Designing a minibinder against a DUF2314 domain-containing protein

The target was a DUF2314 domain-containing protein from unclassified Caudoviricetes.

Target sequence: MLRQKISFINGEEMNRLHPATFEIPSENFRRNVPDGAYVKVGLKKEGEMSERFWAKVTKSRVVDGNIRYEAEVSNDLVFYNYKFGDKIGFGPENVLGYTEN

Starting binder, 72 residues: QELKDLIREVLEERAKEQGVTIELEYGKPTKKPSDELDKPSYLIDSNGNVRPFSEVLEEIKKELREKGLLPN

This is the structural model for those sequences.
Amino acid sequence: MLRQKISFINGEEMNRLHPATFEIPSENFRRNVPDGAYVKVGLKKEGEMSERFWAKVTKSRVVDGNIRYEAEVSNDLVFYNYKFGDKIGFGPENVLGYTEN
Amino acid sequence: QELKDLIREVLEERAKEQGVTIELEYGKPTKKPSDELDKPSYLIDSNGNVRPFSEVLEEIKKELREKGLLPN
């Protein structure tokens, strides 16, 4: 049994590899997610299960020229140990979708 | 919580038996004040098969009842 890191799905990379089938929001949206917005993100381990779920962005900041978001998990996950309200951090490359509400 | 762990175990076992990986995709969030299990909307396997999770969940519950791990 290999110990592997849980990581956020890189939607920019997935869109590059599968442009016809893996769609993501525009770069402008992904770089300008407002506080309070719900975005879809995904967690995976290499070669294992994945989950795509929703998180509410609570804060954004710039670290070394890169945008970083803080968000609250908005679903209770099955494979990974994250629950509604848990705090997570990710970047624009990890934003897989959004909802206006 | 215990149902969530059982669901995860069944899905992991099925994935191993079928030689696939599974992705769960969740629906738009709603405000939930209850302890009700927050469910995925879809299960997608690495062969590209997509199933509504409600359908998969009922199959899993039936299996768990047959094993005596869930009440009727």
């Amino acid at each position: 049994m290999l110990r592997q890191k849980i990581s956020f799905i890189n939607g920019e990379e997935m869109n590059r590899l599968h442009p016809a089938t893996f769609e993501i929001p525009s770069e402008n949206f992904r770089r300008n997610v407002p506080d309070g917005a719900y975005v879809k993100v995904g967690l995976k381990k290499e070669g294992e299960m994945s989950e795509r779920f929703w998180a509410k962005v609570t804060k954004s900041r710039v670290v070394d020229g890169n945008i970083r978001y803080e968000a609250e998990v908005s679903n209770d996950l099955v494979f990974y140990n994250y629950k509604f309200g848990d705090k997570i951090g990710f970047g624009p490359e990890n934003v897989l979708g959004y909802t206006e509400n | 919580q215990e149902l969530k762990d059982l669901i995860r175990e069944v899905l992991e076992e099925r994935a191993k038996e079928q030689g696939v990986t599974i992705e769960l995709e969740y629906g738009k969030p709603t405000k939930k004040p209850s302890d009700e299990l927050d469910k995925p909307s879809y299960l997608i396997d690495s062969n590209g098969n997509v199933r509504p999770f409600s359908e998969v969940l009922e199959e899993i519950k039936k299996e768990l009842r047959e094993k005596g791990l869930l009440p009727n």

Nothing here was measured, and every structure and effect on binding is a prediction.

1. Once Leu11→Phe and Leu24→Met were in the sequence, predicted affinity was much lower. Binder Phe11, in the first helix, still lay against target Phe79, and Met24, in the first strand, kept the backbone hydrogen bonds to target Ser50 and Arg52. But binder Ala15 and Ile22 both left target Met49, so the new side chains may have shifted the fit around them. The starting design remained the running best.

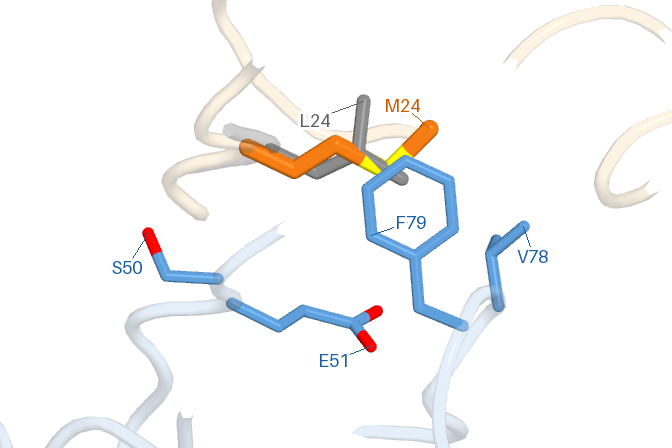
Leu24→Met is shown beside target Ser50, Glu51, Val78 and Phe79, with the old side chain gray, the new one orange and the target's residues blue. Each close-up shows one of several predicted models, with close polar atoms joined by dashes; the text follows the consensus of the predictions, so the two can differ.

2. Relative to the running best, Leu24→Gln with Pro29→Glu made a far poorer predicted binder, one that could not be placed reliably on the target. Binder Leu24 had rested against target Glu51, Val78 and Phe79, and Pro29, in the loop after the strand, against target Tyr38 and Trp54. Polar side chains probably suited these largely hydrophobic spots badly, though the two mutations could not be separated.

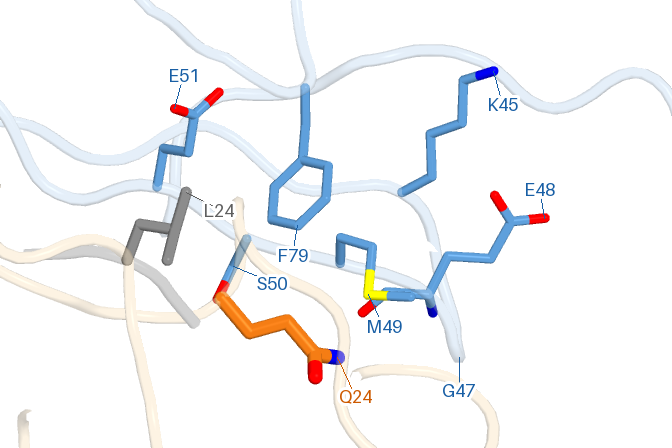
Leu24→Gln, laid onto the earlier design's pose, is shown near target Met49, Ser50, Glu51 and Phe79.

3. In the mutant with Arg8→Gln and Glu25→Leu, predicted target binding was greatly diminished. Binder Gln8, in the first helix, kept target Phe79 but lost Val78. On the strand, binder Glu25 had formed salt bridges with target Lys40 and Arg52, whereas Leu25 only grazed Arg52. Leaving those positive charges without their partner was a plausible cost.

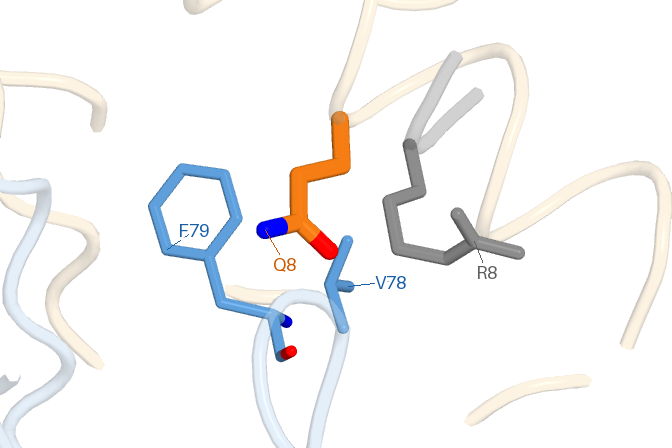
Arg8→Gln is shown with target Val78 and Phe79.

4. Relative to the running best, Arg8→Glu with Ile22→Phe strengthened the predicted association with the target. Binder Glu8 touched only target Phe79, while Phe22, on the strand, kept target Met49 and the backbone bond to Ser50 but lost Phe79. Further along, binder Lys28 gained a backbone hydrogen bond to target Asn75. Aromatic rings often sit well against methionine, which may have helped, although the contacts offered no clear explanation. Both mutations were carried forward.

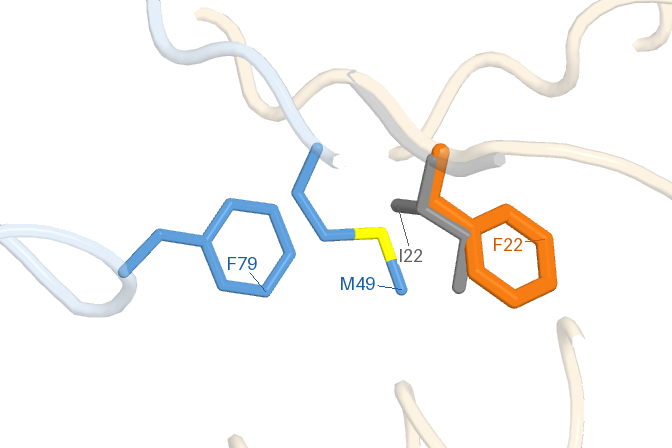
Ile22→Phe is shown with target Met49 and Phe79.

5. Relative to the running best, Gln1→Met, Glu8→Arg and Pro29→Ala made the predicted interaction stronger. The restored binder Arg8 again spanned target Val78 and Phe79, and binder Phe22 now reached Phe79 too. Binder Ala29 gave up a contact with target Thr99 but kept Tyr38 and Trp54, while Met1 had no lasting contact. Fuller cover of the hydrophobic patch may have been the benefit. This variant became the running best.

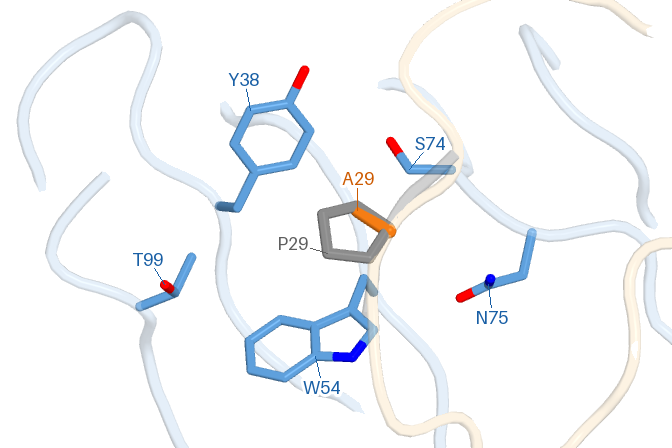
Pro29→Ala is shown near target Tyr38, Trp54 and Thr99.

6. Once Lys31→Glu, Tyr42→Asp and Asn49→Lys were in the sequence, predicted affinity fell sharply, and no trustworthy complex emerged. Only binder Lys31 had been steadily at the interface, lying against target Tyr38. Positions 42 and 49 belonged to the binder's second and third strands. Aspartate is a poor strand former, so damage to the binder's own fold was as plausible as the loss of that loop contact.

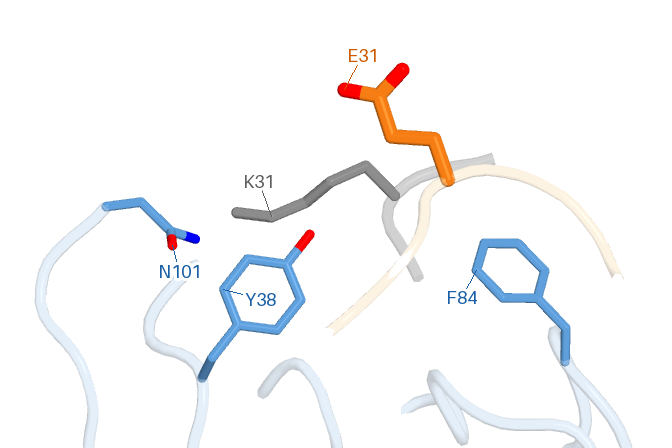
Lys31→Glu is shown near target Tyr38, Phe84 and Asn101.

7. Relative to the running best, Leu11→Phe, Glu12→Lys and Pro33→Gln gave a much poorer predicted binder. Binder Phe11 reached target Met49 as well as Phe79, but binder Ala15 lost Met49 and Arg8 lost target Val78. Binder Lys12 merely brushed target Glu48, and Gln33 gave up the proline's contact with target Phe84. As in variant 1, the larger ring at position 11 may have displaced its neighbours on the helix.

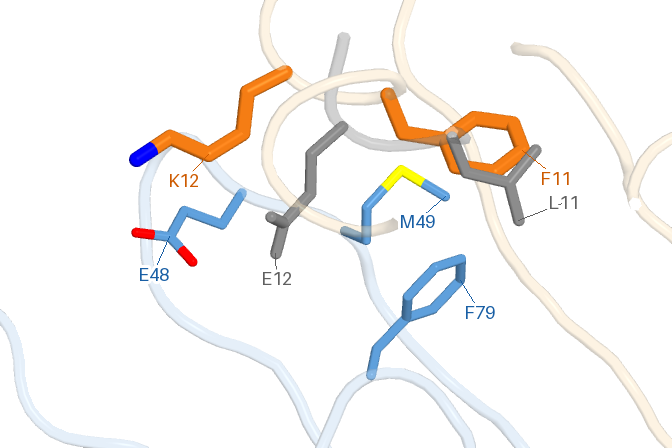
Leu11→Phe and Glu12→Lys are shown with target Glu48, Met49 and Phe79.

8. In the mutant with Ala15→Phe, Thr21→Tyr and Leu24→Ile, predicted binding was strongly diminished. Binder Phe15 added target Gly47 to its contact with Met49, and Tyr21, just before the strand, stayed on target Glu48. Binder Ile24, however, no longer reached target Phe79, and its neighbour Glu23 lost a hydrogen bond to target Ser50. Isoleucine branches closer to the backbone than leucine, and that shape may have fitted less well.

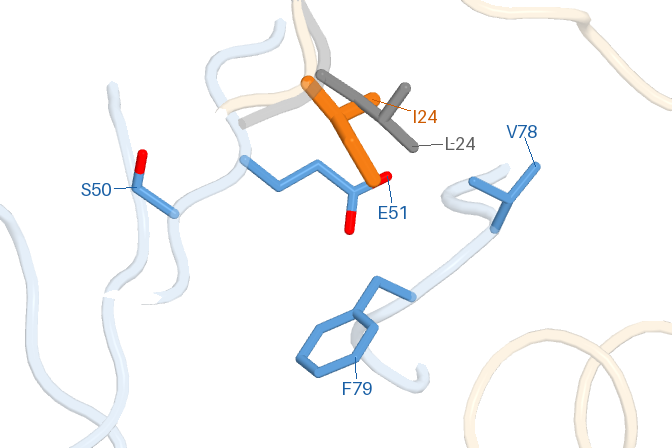
Leu24→Ile is shown with target Ser50, Glu51, Val78 and Phe79.

9. Relative to the running best, Arg8→His, Ala15→Pro and Glu23→Lys greatly weakened the predicted association, leaving the binding pose uncertain. Binder Glu23 had formed a hydrogen bond with target Ser50 and a salt bridge with Arg52, which a lysine would tend to repel. Proline at position 15 could have disrupted the helix, and histidine offered less reach than Arg8 toward target Val78 and Phe79. Any of these might have contributed.

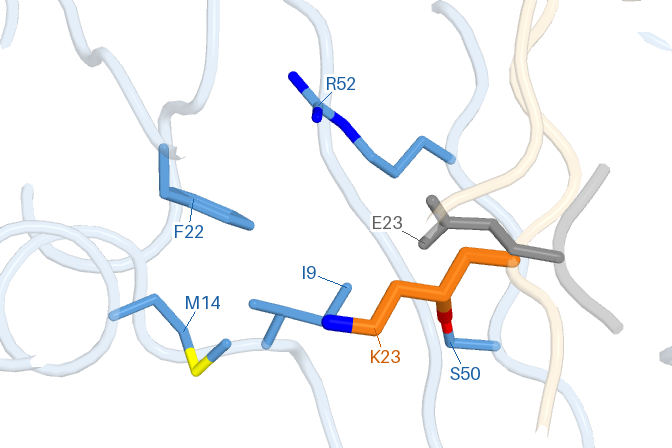
Glu23→Lys is shown near target Ile9, Ser50 and Arg52.

10. Relative to the running best, Arg8→Tyr, Leu24→Phe and Ala29→Val made the predicted interaction much weaker. Binder Phe24 and Val29 kept their predecessors' partners, while Tyr8 traded target Val78 for Met49 and a hydrogen bond to Glu48. Meanwhile, binder Ala15 lost target Met49, Thr21 lost target Glu48 and Phe22 lost target Phe79. That pattern suggested crowding where the helix and strand met the target.

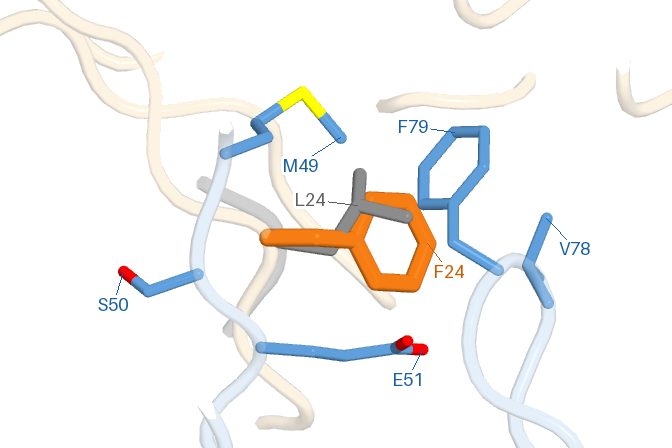
Leu24→Phe is shown with target Met49, Glu51, Val78 and Phe79.

11. Once Tyr26→Leu, Gly27→Met and Ala29→Arg were in the sequence, predicted affinity was far lower. Binder Tyr26, on the strand, had packed against target Glu51, Phe53, Asn75 and Leu77 while hydrogen bonding to Glu51 and the backbone of Asp76. Leu26 kept the packing but, lacking a hydroxyl, lost both of those bonds. Binder Met27 made a backbone bond to target Asn75, while Arg29 left target Trp54 and only skimmed Tyr38. The lost polar anchoring and looser loop probably both mattered.

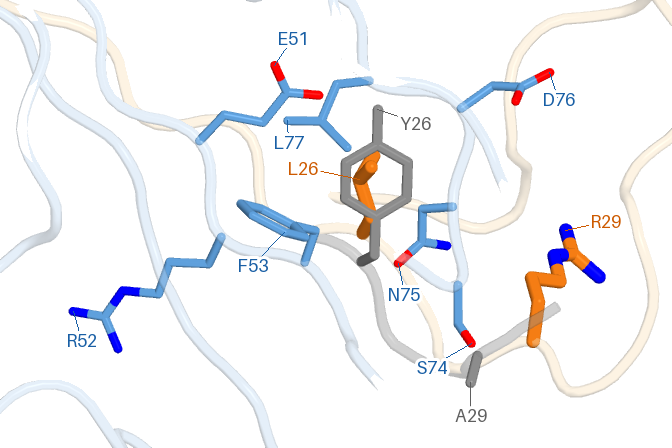
Tyr26→Leu and Ala29→Arg are shown near target Glu51, Phe53, Asn75, Asp76 and Leu77.

12. Relative to the running best, Tyr26→Asn, Lys32→Leu and Asp38→Ser produced a poorer predicted binder. Binder Asn26 preserved the hydrogen bond to target Glu51, but no longer reached Leu77 or the backbone of Asp76. In the loop, Leu32 lost a faint touch on target Phe84, and Ser38 lost the aspartate's hydrogen bonds to target Asn75 and Asp76. Taken with variant 11, this suggested that position 26 benefited from both tyrosine's ring and its polar tip.

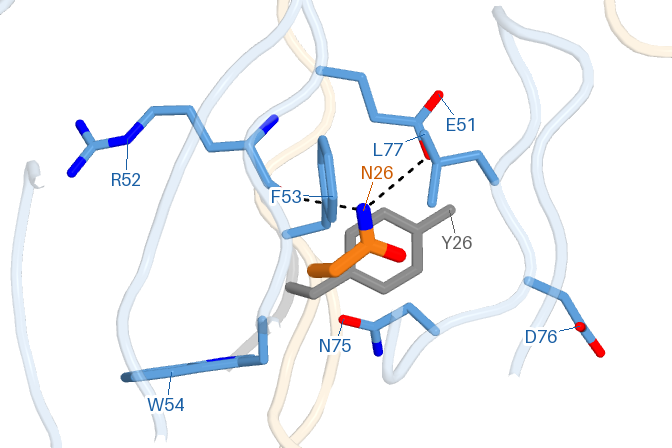
Tyr26→Asn is shown with target Glu51, Phe53, Asn75, Asp76 and Leu77.

13. In the mutant with Lys4→Arg, Phe22→Pro and Lys31→Arg, predicted binding was heavily diminished. Binder Arg4 exchanged packing on target Val78 for hydrogen bonds to the backbone of Leu77 and Tyr80, and Arg31 added one to target Asn101. Binder Pro22, though, lost target Phe79 and the backbone bond to Ser50. Proline has no amide hydrogen to donate, so it probably frayed the pairing between binder and target strands.

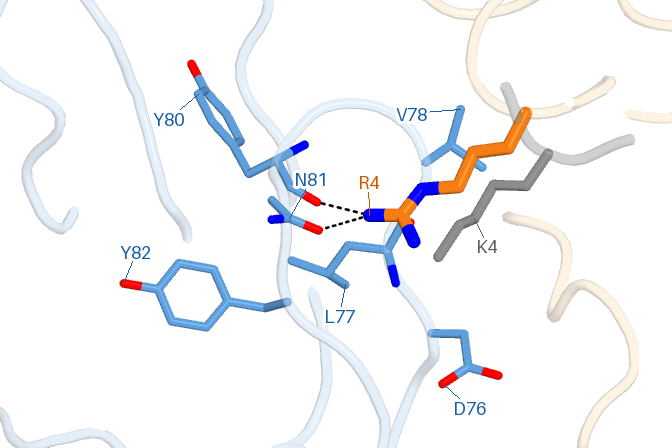
Lys4→Arg is shown near target Leu77, Val78 and Tyr80.

14. Relative to the running best, Lys39→Glu, Asn49→Lys and Glu66→Lys strengthened the predicted association. These binder positions lay in a loop, the third strand and the second helix, and none held a steady contact with the target before or after. Binder Glu25 gained packing against target Lys40, and Tyr26 gained a hydrogen bond to the backbone of target Val78. Any benefit was presumably indirect, and the contacts did not reveal its source. All three mutations entered the running best.

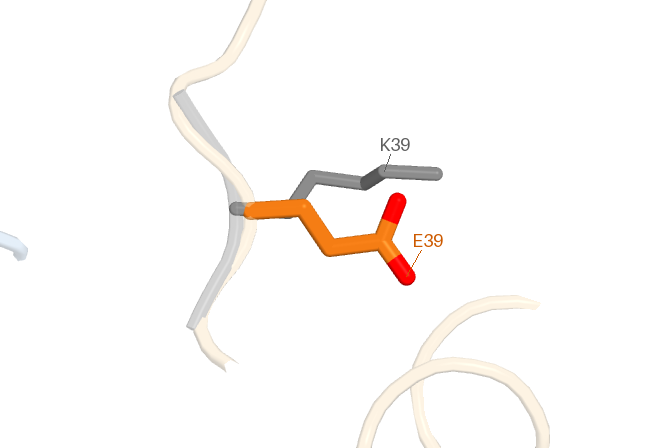
Lys39→Glu is shown with no target residue close enough to be drawn.

15. Relative to the running best, Ala15→Lys, Lys31→Ile and Asp38→Thr made the predicted interaction far weaker, and the binder had no dependable placement. Binder Ala15 had sat against target Met49, Lys31 against target Tyr38, and Asp38 against target Asn75 and Asp76. With the helix and loop altered together and no reliable structure to inspect, the cause stayed open.

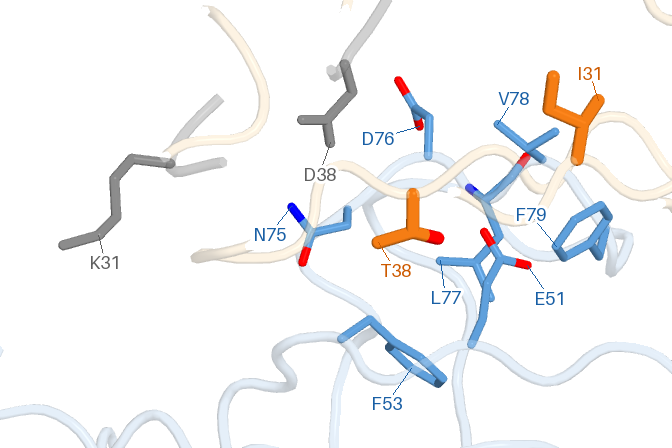
Asp38→Thr and Lys31→Ile, laid onto the earlier design's pose, are shown with target Asn75, Asp76 and Leu77.

16. Once Arg8→Ile, Glu23→Thr and Glu25→Tyr were in the sequence, predicted affinity dropped steeply. Binder Ile8 still covered target Val78 and Phe79, Thr23 hydrogen bonded to target Ser50, and Tyr25 to target Lys40. What vanished were the strand's salt bridges to target Lys40 and Arg52, suggesting that neutral hydrogen bonds were a poor substitute for complementary charge.

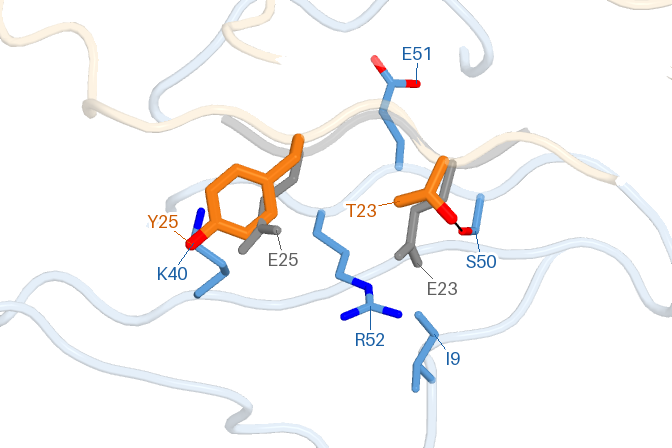
Glu23→Thr and Glu25→Tyr are shown with target Lys40, Ser50 and Arg52.

17. Relative to the running best, Ile7→Leu, Leu24→Phe and Glu25→Arg yielded a much poorer predicted binder. Binder position 7 remained on the fringe of target Val78. Binder Phe24 kept the leucine's partners but, as in variant 10, Ala15 came off target Met49. Binder Arg25 lost both salt bridges and put a positive charge beside target Arg52, so repulsion may have compounded a poorer fit.

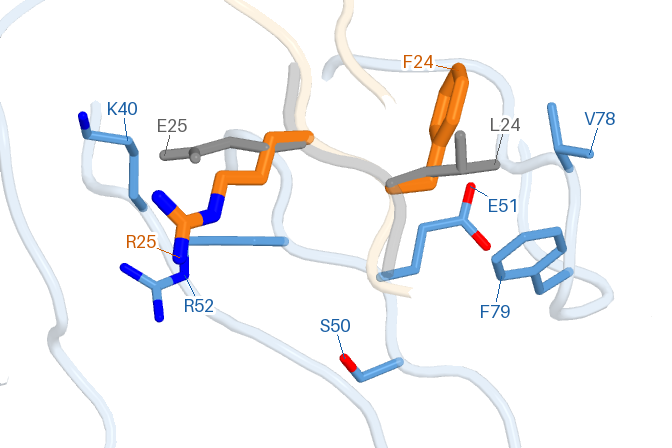
Leu24→Phe and Glu25→Arg are shown with target Lys40, Arg52, Val78 and Phe79.

18. In the mutant with Phe22→Tyr and Thr30→Asp, predicted binding was diminished. Binder Tyr22 retained the phenylalanine's contacts, and Asp30, in the loop, kept a backbone bond to target Ser74 and packing against Phe84. The new carboxylate, however, lay near target Asp76. That repulsion could have been responsible, as could a hydroxyl brought near the hydrophobic patch.

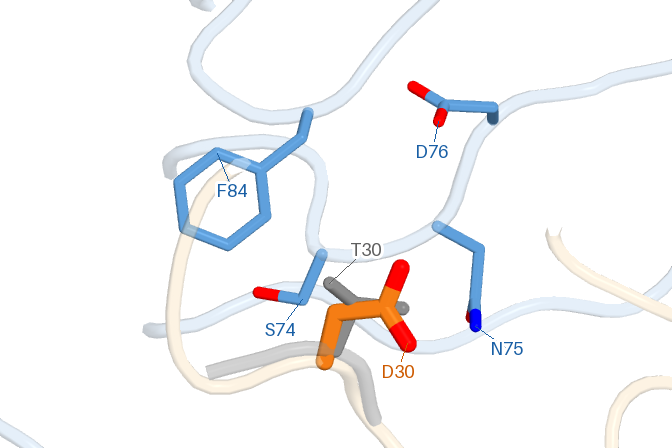
Thr30→Asp is shown with target Ser74, Asn75, Asp76 and Phe84.

19. Relative to the running best, Glu25→Lys, Asp38→Asn and Ile44→Val weakened the predicted association. Binder Asn38 kept the hydrogen bonds to target Asn75 and Asp76 while removing a like-charge pairing with Asp76, and Val44, in the second strand, lost only a glancing contact with target Arg52. Binder Lys25 replaced its salt bridges with a positive charge beside Arg52, which seemed the likeliest cost.

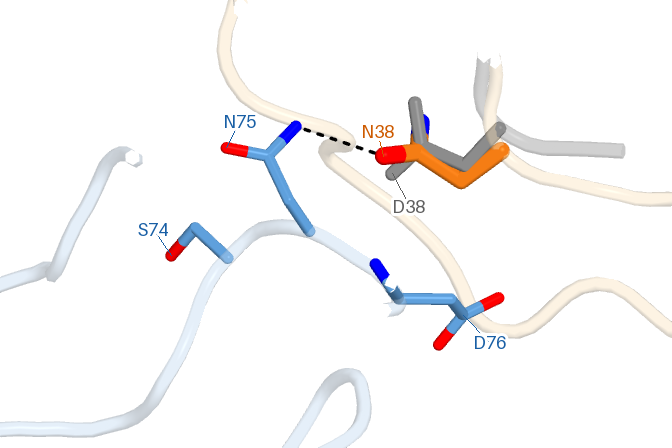
Asp38→Asn is shown with target Ser74, Asn75 and Asp76.

The best design overall was variant 14, which carried Gln1→Met, Ile22→Phe, Pro29→Ala, Lys39→Glu, Asn49→Lys and Glu66→Lys. It was predicted to bind far better than the starting design, with a confidently modelled interface.

Final sequence: MELKDLIREVLEERAKEQGVTFELEYGKATKKPSDELDEPSYLIDSNGKVRPFSEVLEEIKKELRKKGLLPN

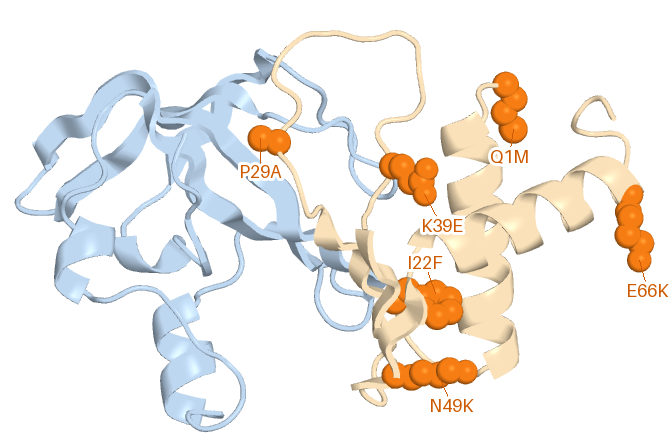
The whole final complex is shown with the target pale blue, the binder pale orange and the side chains that differ from the start as orange spheres.

Because every variant combined mutations, the preferences at single positions remained inferences. Above all, the predictions favored a binder strand, residues 22 to 26, paired through its backbone with target Ser50 and Arg52. Along it they favored Phe22 against target Met49 and Phe79, Leu24 against target Val78 and Phe79, and Tyr26 with its ring on target Phe53 and Leu77 and its hydroxyl available for hydrogen bonds. Between these, they favored glutamates at 23 and 25, facing target Arg52 and Lys40.

On the binder's first helix, the predictions favored the long side chains of Lys4 and Arg8, an aliphatic Leu11 and a small Ala15, together covering target Val78, Phe79 and Met49. In the loop, they favored a small nonpolar residue at 29 against target Tyr38 and Trp54, with Thr30, Lys31, Pro33 and Asp38 retained. They went against designs with proline in the pairing strand or first helix, neutral or positive residues at 23 and 25, extra bulk at 11 and 15, an acid at 30, or any of the tested replacements for Leu24 and Tyr26.